User: The target is a TPR repeat-containing protein from Methanohalobium.

Target sequence: MSENKNLDELQKKVKSCIQSKEPVTCINQTIRFANENDIDGIDLLELSIQERVNNNYDIAYVYTLASVQFLDNGEKAQAYHNAALIETSTGDENKAEDHYRIALELSPEYIRAHYNYAGLLDKLGRTDEAEKHYKKAKSLEANI

Starting minibinder: SLQDKLKEILKRSSVKFEVAAGKFETSLFNLMMLAKSDPGKYTPAVVKEETKKIKATRKADKAALTIQLAADIAAL

Predicted starting complex, target first:
């Protein structure tokens, strides 16, 4: 079974699933299909980004949460960061903050997560907290 | 101390892994945005080939950083 054909088939299944099923059902079906068809966490993150670009946030969320099952602890931070980006786009700022904090707990030197969390904090009027994360991100960039 | 040296190795390595992850995400997001804004230039075939390159670079970057981390730890 080809990886490209398998990704196309997965996309059809998830699109159909989300129209009629709860997100958790679609996440579990995605995990099962990925296990059976050699689809990895990076492939799922690609699909999440694709759907986010097209404003299909419910589908993007399914791919992002499914990807956690296929990522090591160092890579899970990227999945939680992507979940927070989606939640920010849909106006669920409390969930977004929670997932930024999980991403930064998993990877304290995650430059993009610091920047994007700072942006959320600024939006919420928590300017002193935002500045702390902006400074952390800039310091981390300087150490590369 | 060896503990301090290990902590610095792990911190520097973590930053490099996150930069590579950010490069992947930014490259892919920008490609897909370009495909929306200029579909004549960024046809489905072009997007498919560029996506393949971006994913290959991500996997290569992770592999190289994993090898360097192991080598840095072993040199302690």
């Amino acid at each position: 079974m080809s990886e490209n054909k398998n990704l196309d088939e997965l996309q059809k299944k998830v699109k159909s699933c989300i129209q009629s099923k709860e997100p958790v059902t679609c996440i579990n079906q995605t995990i099962r299909f990925a296990n059976e068809n050699d689809i990895d966490g990076i492939d799922l993150l690609e699909l999440s980004i694709q759907e986010r670009v097209n404003n299909n946030y419910d589908i993007a969320y399914v791919y992002t949460l499914a990807s956690v099952q296929f990522l090591d602890n160092g890579e899970k931070a990227q999945a939680y960061h992507n979940a927070a980006l989606i939640e920010t786009s849909t106006g669920d700022e409390n969930k977004a903050e929670d997932h930024y904090r999980i991403a930064l707990e998993l990877s304290p030197e995650y430059i993009r997560a610091h920047y994007n969390y700072a942006g959320l904090l600024d939006k919420l009027g928590r300017t002193d907290e935002a500045e702390k994360h902006y400074k952390k991100a800039k310091s981390l960039e300087a150490n590369i | 101390s060896l503990q301090d040296k290990l902590k610095e190795i792990l911190k520097r390595s973590s930053v490099k892994f996150e930069v590579a992850a950010g490069k992947f995400e930014t490259s892919l997001f920008n490609l897909m945005m370009l495909a929306k804004s200029d579909p004549g230039k960024y046809t489905p075939a072009v997007v498919k080939e560029e996506t393949k390159k971006i994913k290959a670079t991500r996997k290569a970057d992770k592999a190289a950083l994993t090898i360097q981390l192991a080598a840095d730890i072993a040199a302690l």

Every structure and binding outcome discussed here is a computational prediction, not a measurement.

What does Phe29→Val do in the binder's first helix?

Expert: Computed binding goes up, and this becomes the working design. Phe29 lies against the target's Ile49 and Val53, while valine keeps only Val53. Elsewhere, the binder's Ser14 and Arg58 gain hydrogen bonds to the target's Glu109 and Gln78, so the smaller side chain may let the binder settle differently.

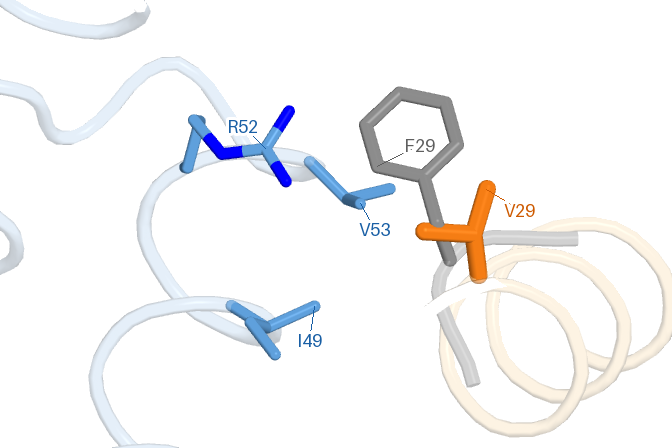
Phe29→Val near the target's Ile49, Arg52 and Val53, with the old side chain gray, the new one orange and target residues blue. Only one of the repeated predictions is pictured each time, with dashes for its possible hydrogen bonds; some don't hold up in repeat predictions, and the text doesn't count them.

User: And Lys48→Tyr, in the second helix?

Expert: It is predicted to be harmless, with no gain, so the working design keeps lysine. Lysine rests on the target's Asn4, whereas tyrosine only grazes Met1 and Glu3. The binder's Arg58 also leaves the target's Ile42.

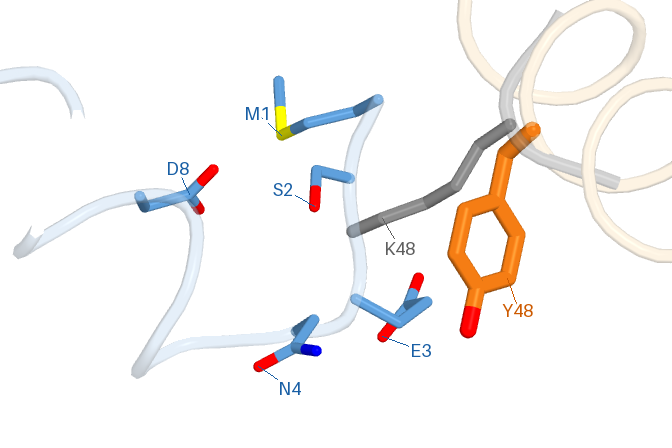
Lys48→Tyr near the target's Met1, Glu3 and Asn4.

User: What about Lys55→Leu, further along that helix?

Expert: This design is predicted to bind worse and is dropped. Lysine forms salt bridges with the target's Asp43 and Glu46 and leans on Ile42. Leucine keeps only packing against Glu46, and the lost charge pairing probably matters in this design.

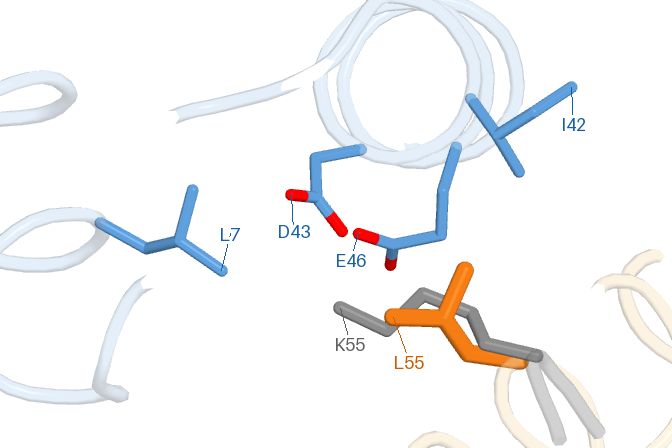
Lys55→Leu beside the target's Ile42, Asp43 and Glu46.

User: How does Lys48→His fare?

Expert: Computed binding holds steady. Histidine rests on the target's Asn4 just as lysine does, and the working design stays the same.

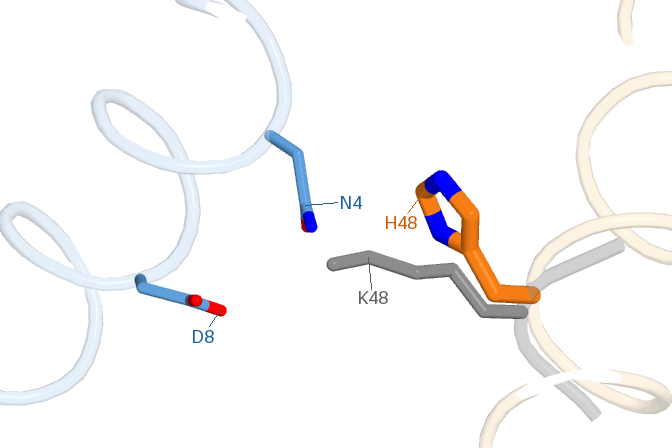
Lys48→His near the target's Asn4 and Asp8.

User: What happens with Met32→Phe, in the first helix?

Expert: The modelled interface improves, and Phe32 joins the working design. Methionine touches the target's Gln50 and Val53, and the ring reaches Ile49 as well. Covering more of this nonpolar patch plausibly outweighs the loss of packing between the binder's Arg58 and the target's Ile42.

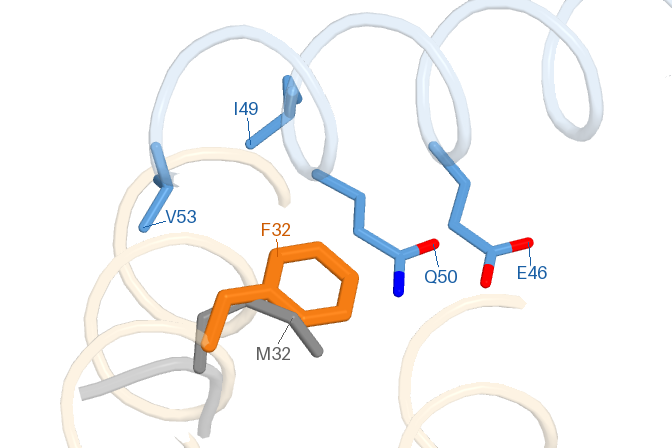
Met32→Phe beside the target's Ile49, Gln50 and Val53.

User: And Phe24→Pro?

Expert: It is predicted to be severely damaging and is discarded. Phe24 sits against the target's Ile42, but with proline the binder has no reliable placement. Proline removes the ring and cannot donate a backbone hydrogen bond, so it probably also distorts the first helix.

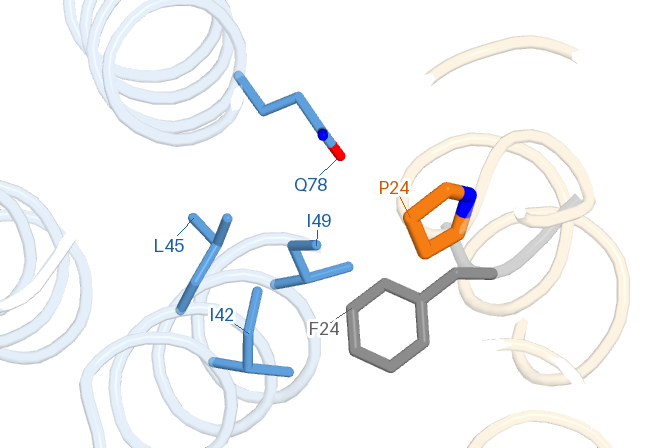
Phe24→Pro near the target's Ile42, Leu45 and Ile49.

User: What about its neighbor, Glu25→Lys?

Expert: Computed binding goes down sharply, so glutamate stays. It packs against the target's Ile49 and forms salt bridges with Arg52 and Arg112. Lysine finds a hydrogen bond to Asn82 but brings a positive charge close to Arg52, a likely source of repulsion. The binder's Ser14 and Glu18 lose contacts too.

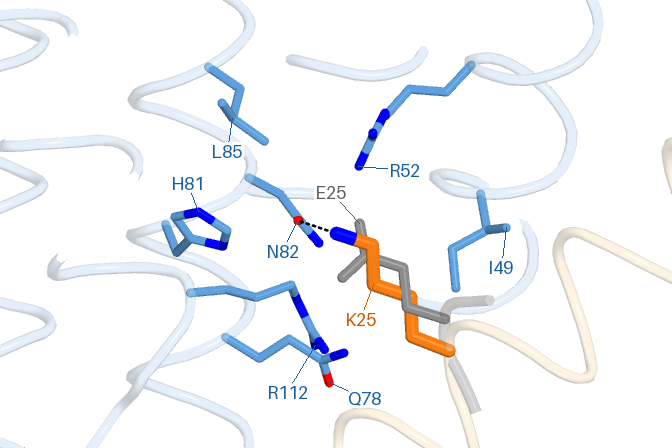
Glu25→Lys near the target's Ile49, Arg52, Asn82 and Arg112.

User: What do Thr26→Asp, Lys48→Arg and Thr51→Val do together?

Expert: The combination is predicted to be advantageous, and all three enter the working design. In the first helix, Thr26 has no lasting target contact, while aspartate forms a salt bridge with the target's Arg112. In the second, Lys48 pairs with the target's Asp8 in the preceding model, but arginine only brushes Asn4. Val51 keeps threonine's packing on the target's Glu46 without its hydrogen bond. The new salt bridge may help, but neighboring contacts also shift, and no single mutation can be credited.

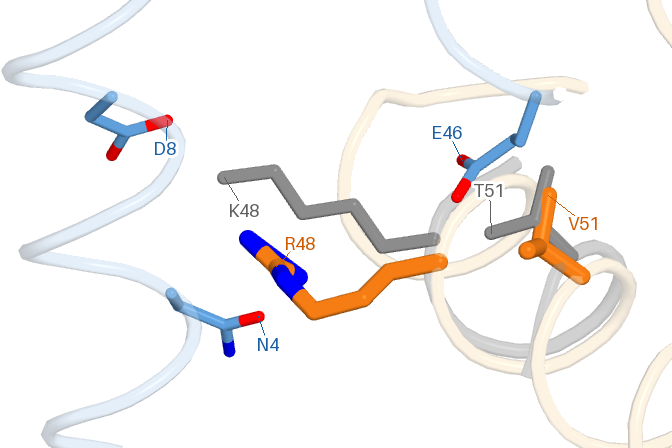
Lys48→Arg and Thr51→Val near the target's Asn4, Asp8 and Glu46.

User: How about Ser14→Ala, in the first helix?

Expert: It is predicted to be tolerated but no better, so serine stays. Alanine still touches the target's loop residue Glu109, which suggests that serine's hydrogen bond to it is dispensable.

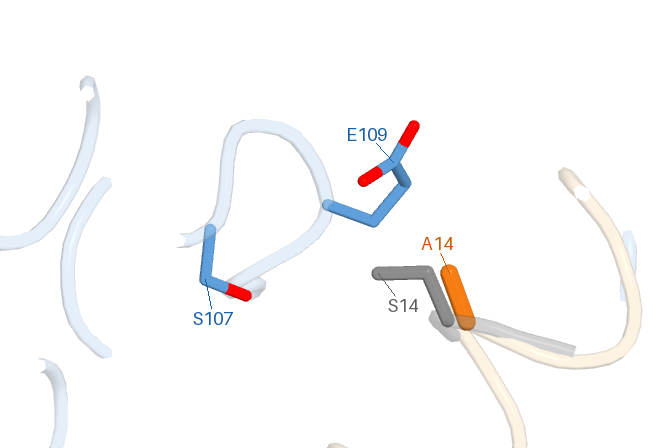
Ser14→Ala near the target's Ser107 and Glu109.

User: And Ser14→Gln?

Expert: Computed binding is about the same, and the mutation is not kept. Glutamine gives up the target's Glu109 and hydrogen-bonds to Ser107 instead, trading one polar partner on the loop for another.

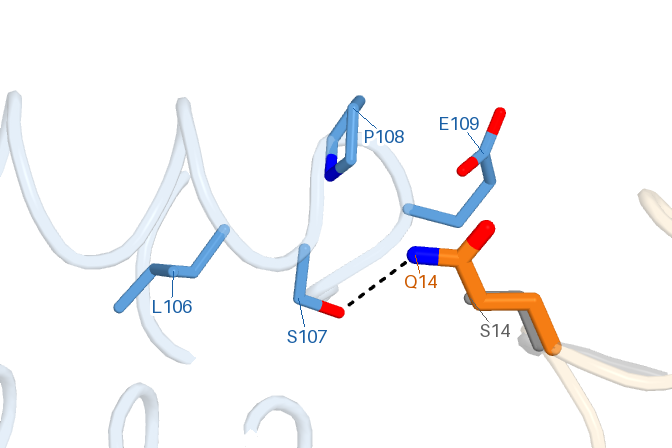
Ser14→Gln near the target's Ser107, Pro108 and Glu109.

User: What does Glu18→Asp do, one helical turn along?

Expert: The modelled interface neither improves nor deteriorates, so the working design is unchanged. Both acids hydrogen-bond to the target's Ser107 and touch Tyr110. Aspartate adds a hydrogen bond to the Tyr110 backbone, with no evident benefit.

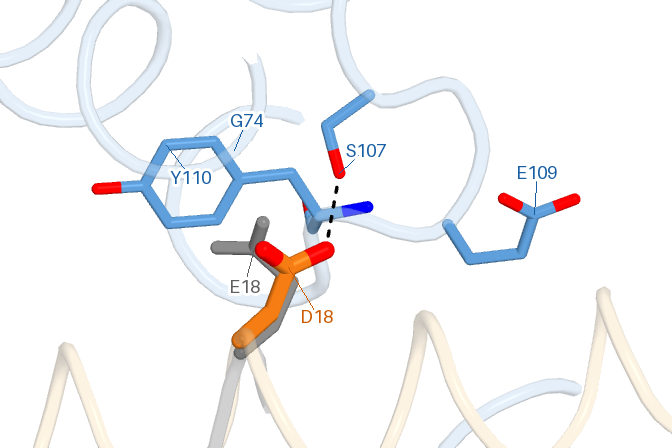
Glu18→Asp beside the target's Ser107 and Tyr110.

User: How does Lys55→Leu fare in the current working design?

Expert: Here it is predicted to be harmless, though it is not adopted. The salt bridges to the target's Asp43 and Glu46 disappear again, and leucine only skims Met1, Ile42 and Asp43. The binder's Lys52 picks up the target's Met1, but the contacts do not clearly explain the different outcome. The value of Lys55 seems to depend on the rest of the binder.

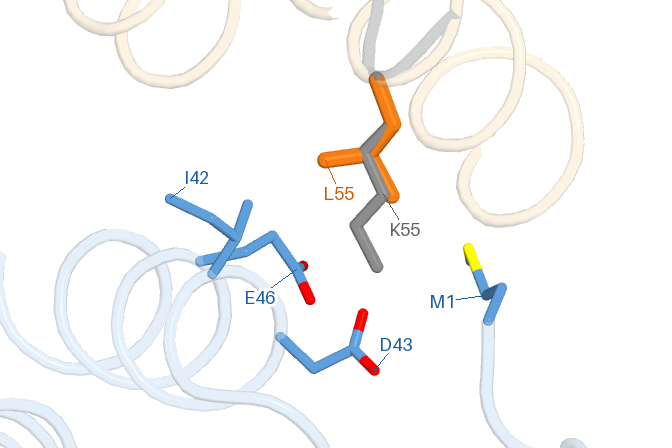
Lys55→Leu near the target's Met1, Ile42, Asp43 and Glu46.

User: What about Leu28→His, in the first helix?

Expert: The design is predicted to bind far worse, and leucine stays. Both side chains pack against the target's Glu46 and Ile49, and histidine even hydrogen-bonds to Glu46. A polar ring may fit poorly where leucine covers Ile49. The binder's Arg58 also exchanges its contacts with the target's Ile42 and Glu75 for a hydrogen bond to Gln78.

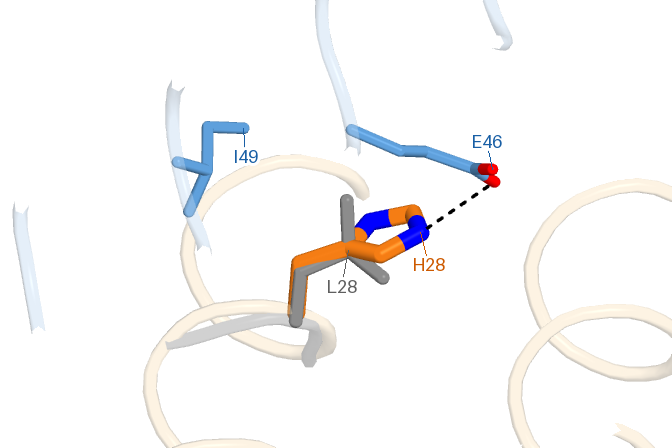
Leu28→His beside the target's Glu46 and Ile49.

User: And Ser14→Arg, Leu28→Glu and Phe32→Trp together?

Expert: The modelled interface deteriorates badly, and none is kept. Contacts with the target's Glu109 and the patch around Ile49 give way to an uncertain binder placement. Glu28 is a suspect, since it would put an acid beside the target's Glu46, but the bulkier Arg14 or Trp32 could also contribute.

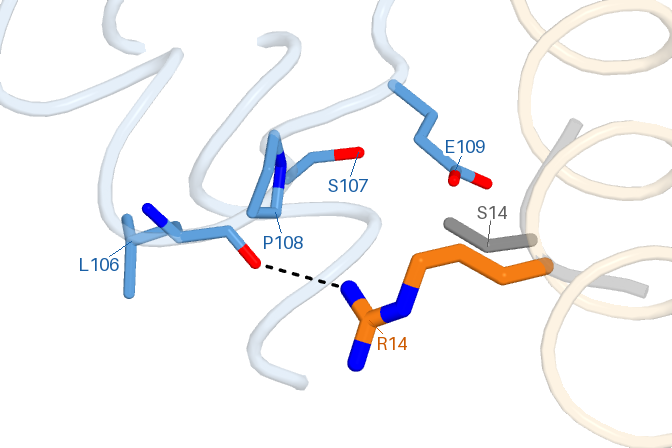
Ser14→Arg near the target's Ser107, Pro108 and Glu109.

User: What happens with Met33→Phe, late in the first helix?

Expert: Computed binding hardly moves, so methionine remains. It lies against the target's Val53, which the ring scarcely reaches, suggesting that this contact contributes little.

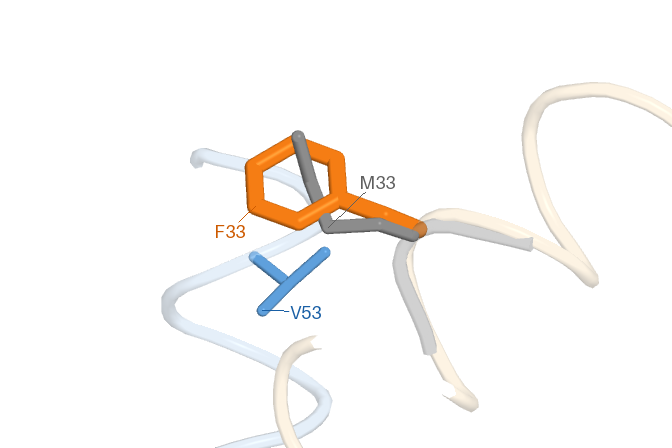
Met33→Phe near the target's Val53.

User: How about Glu18→Phe?

Expert: It is predicted to be helpful and is carried into the working design. Glutamate's hydrogen bond to the target's Ser107 is lost, but the ring packs against Gly74, Ala77, Ser107 and Tyr110. The binder's Phe17 also reaches Gly74. Small glycine and alanine residues probably leave room for a ring to cover surface that neither acid does.

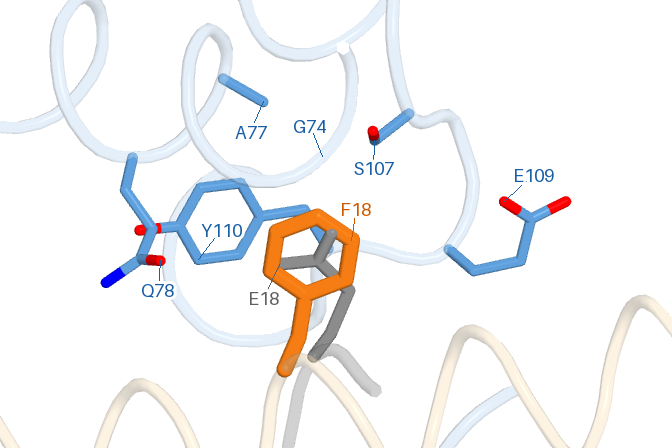
Glu18→Phe among the target's Gly74, Ala77, Ser107 and Tyr110.

User: And Lys11→Ser, Ala21→Glu and Asp26→Ser, all in the first helix?

Expert: Together they are predicted to be harmful and are set aside. Ser11 removes a positive charge near the target's Lys136 but hardly touches Glu109. Glu21 keeps alanine's packing on the target's Gln78 and adds a hydrogen bond. Ser26 loses the salt bridge to the target's Arg112, a plausible cost, though these effects cannot be separated.

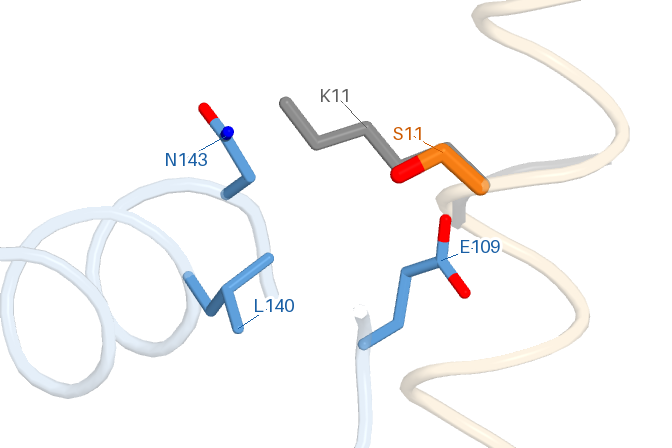
Lys11→Ser near the target's Glu109, Leu140 and Asn143.

User: Which design is best overall?

Expert: The one carrying Glu18→Phe, Thr26→Asp, Phe29→Val, Met32→Phe, Lys48→Arg and Thr51→Val. It is predicted to bind far better than the start, with a confidently modelled interface.

Final sequence: SLQDKLKEILKRSSVKFFVAAGKFEDSLVNLFMLAKSDPGKYTPAVVREEVKKIKATRKADKAALTIQLAADIAAL

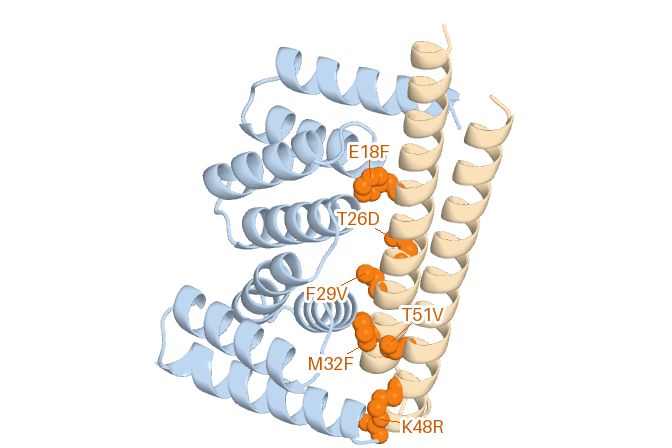
The final complex, with the target pale blue, the binder pale orange and side chains that differ from the start as orange spheres.

User: What does this target want from a binder?

Expert: The predictions favor a first helix with a largely nonpolar face. Phe18 covers the target's Gly74, Ala77 and Tyr110, and Phe24 meets Ile42. Leu28, a compact Val29 and an aromatic Phe32 cover the patch around the target's Ile49 and Val53.

They also favor acids at binder positions 25 and 26, near the target's Arg52 and Arg112, although Asp26 is only ever changed alongside other residues. On the second helix, Lys55, Arg58 and Lys62 complement the target's Asp43, Glu46, Asp72 and Glu75, though Lys55 is not always needed.

Binder positions 14, 33 and 48 tolerate the single substitutions tried. The predictions argue against proline at 24, a positive charge at 25 and polar replacements for Leu28, even one that adds a hydrogen bond.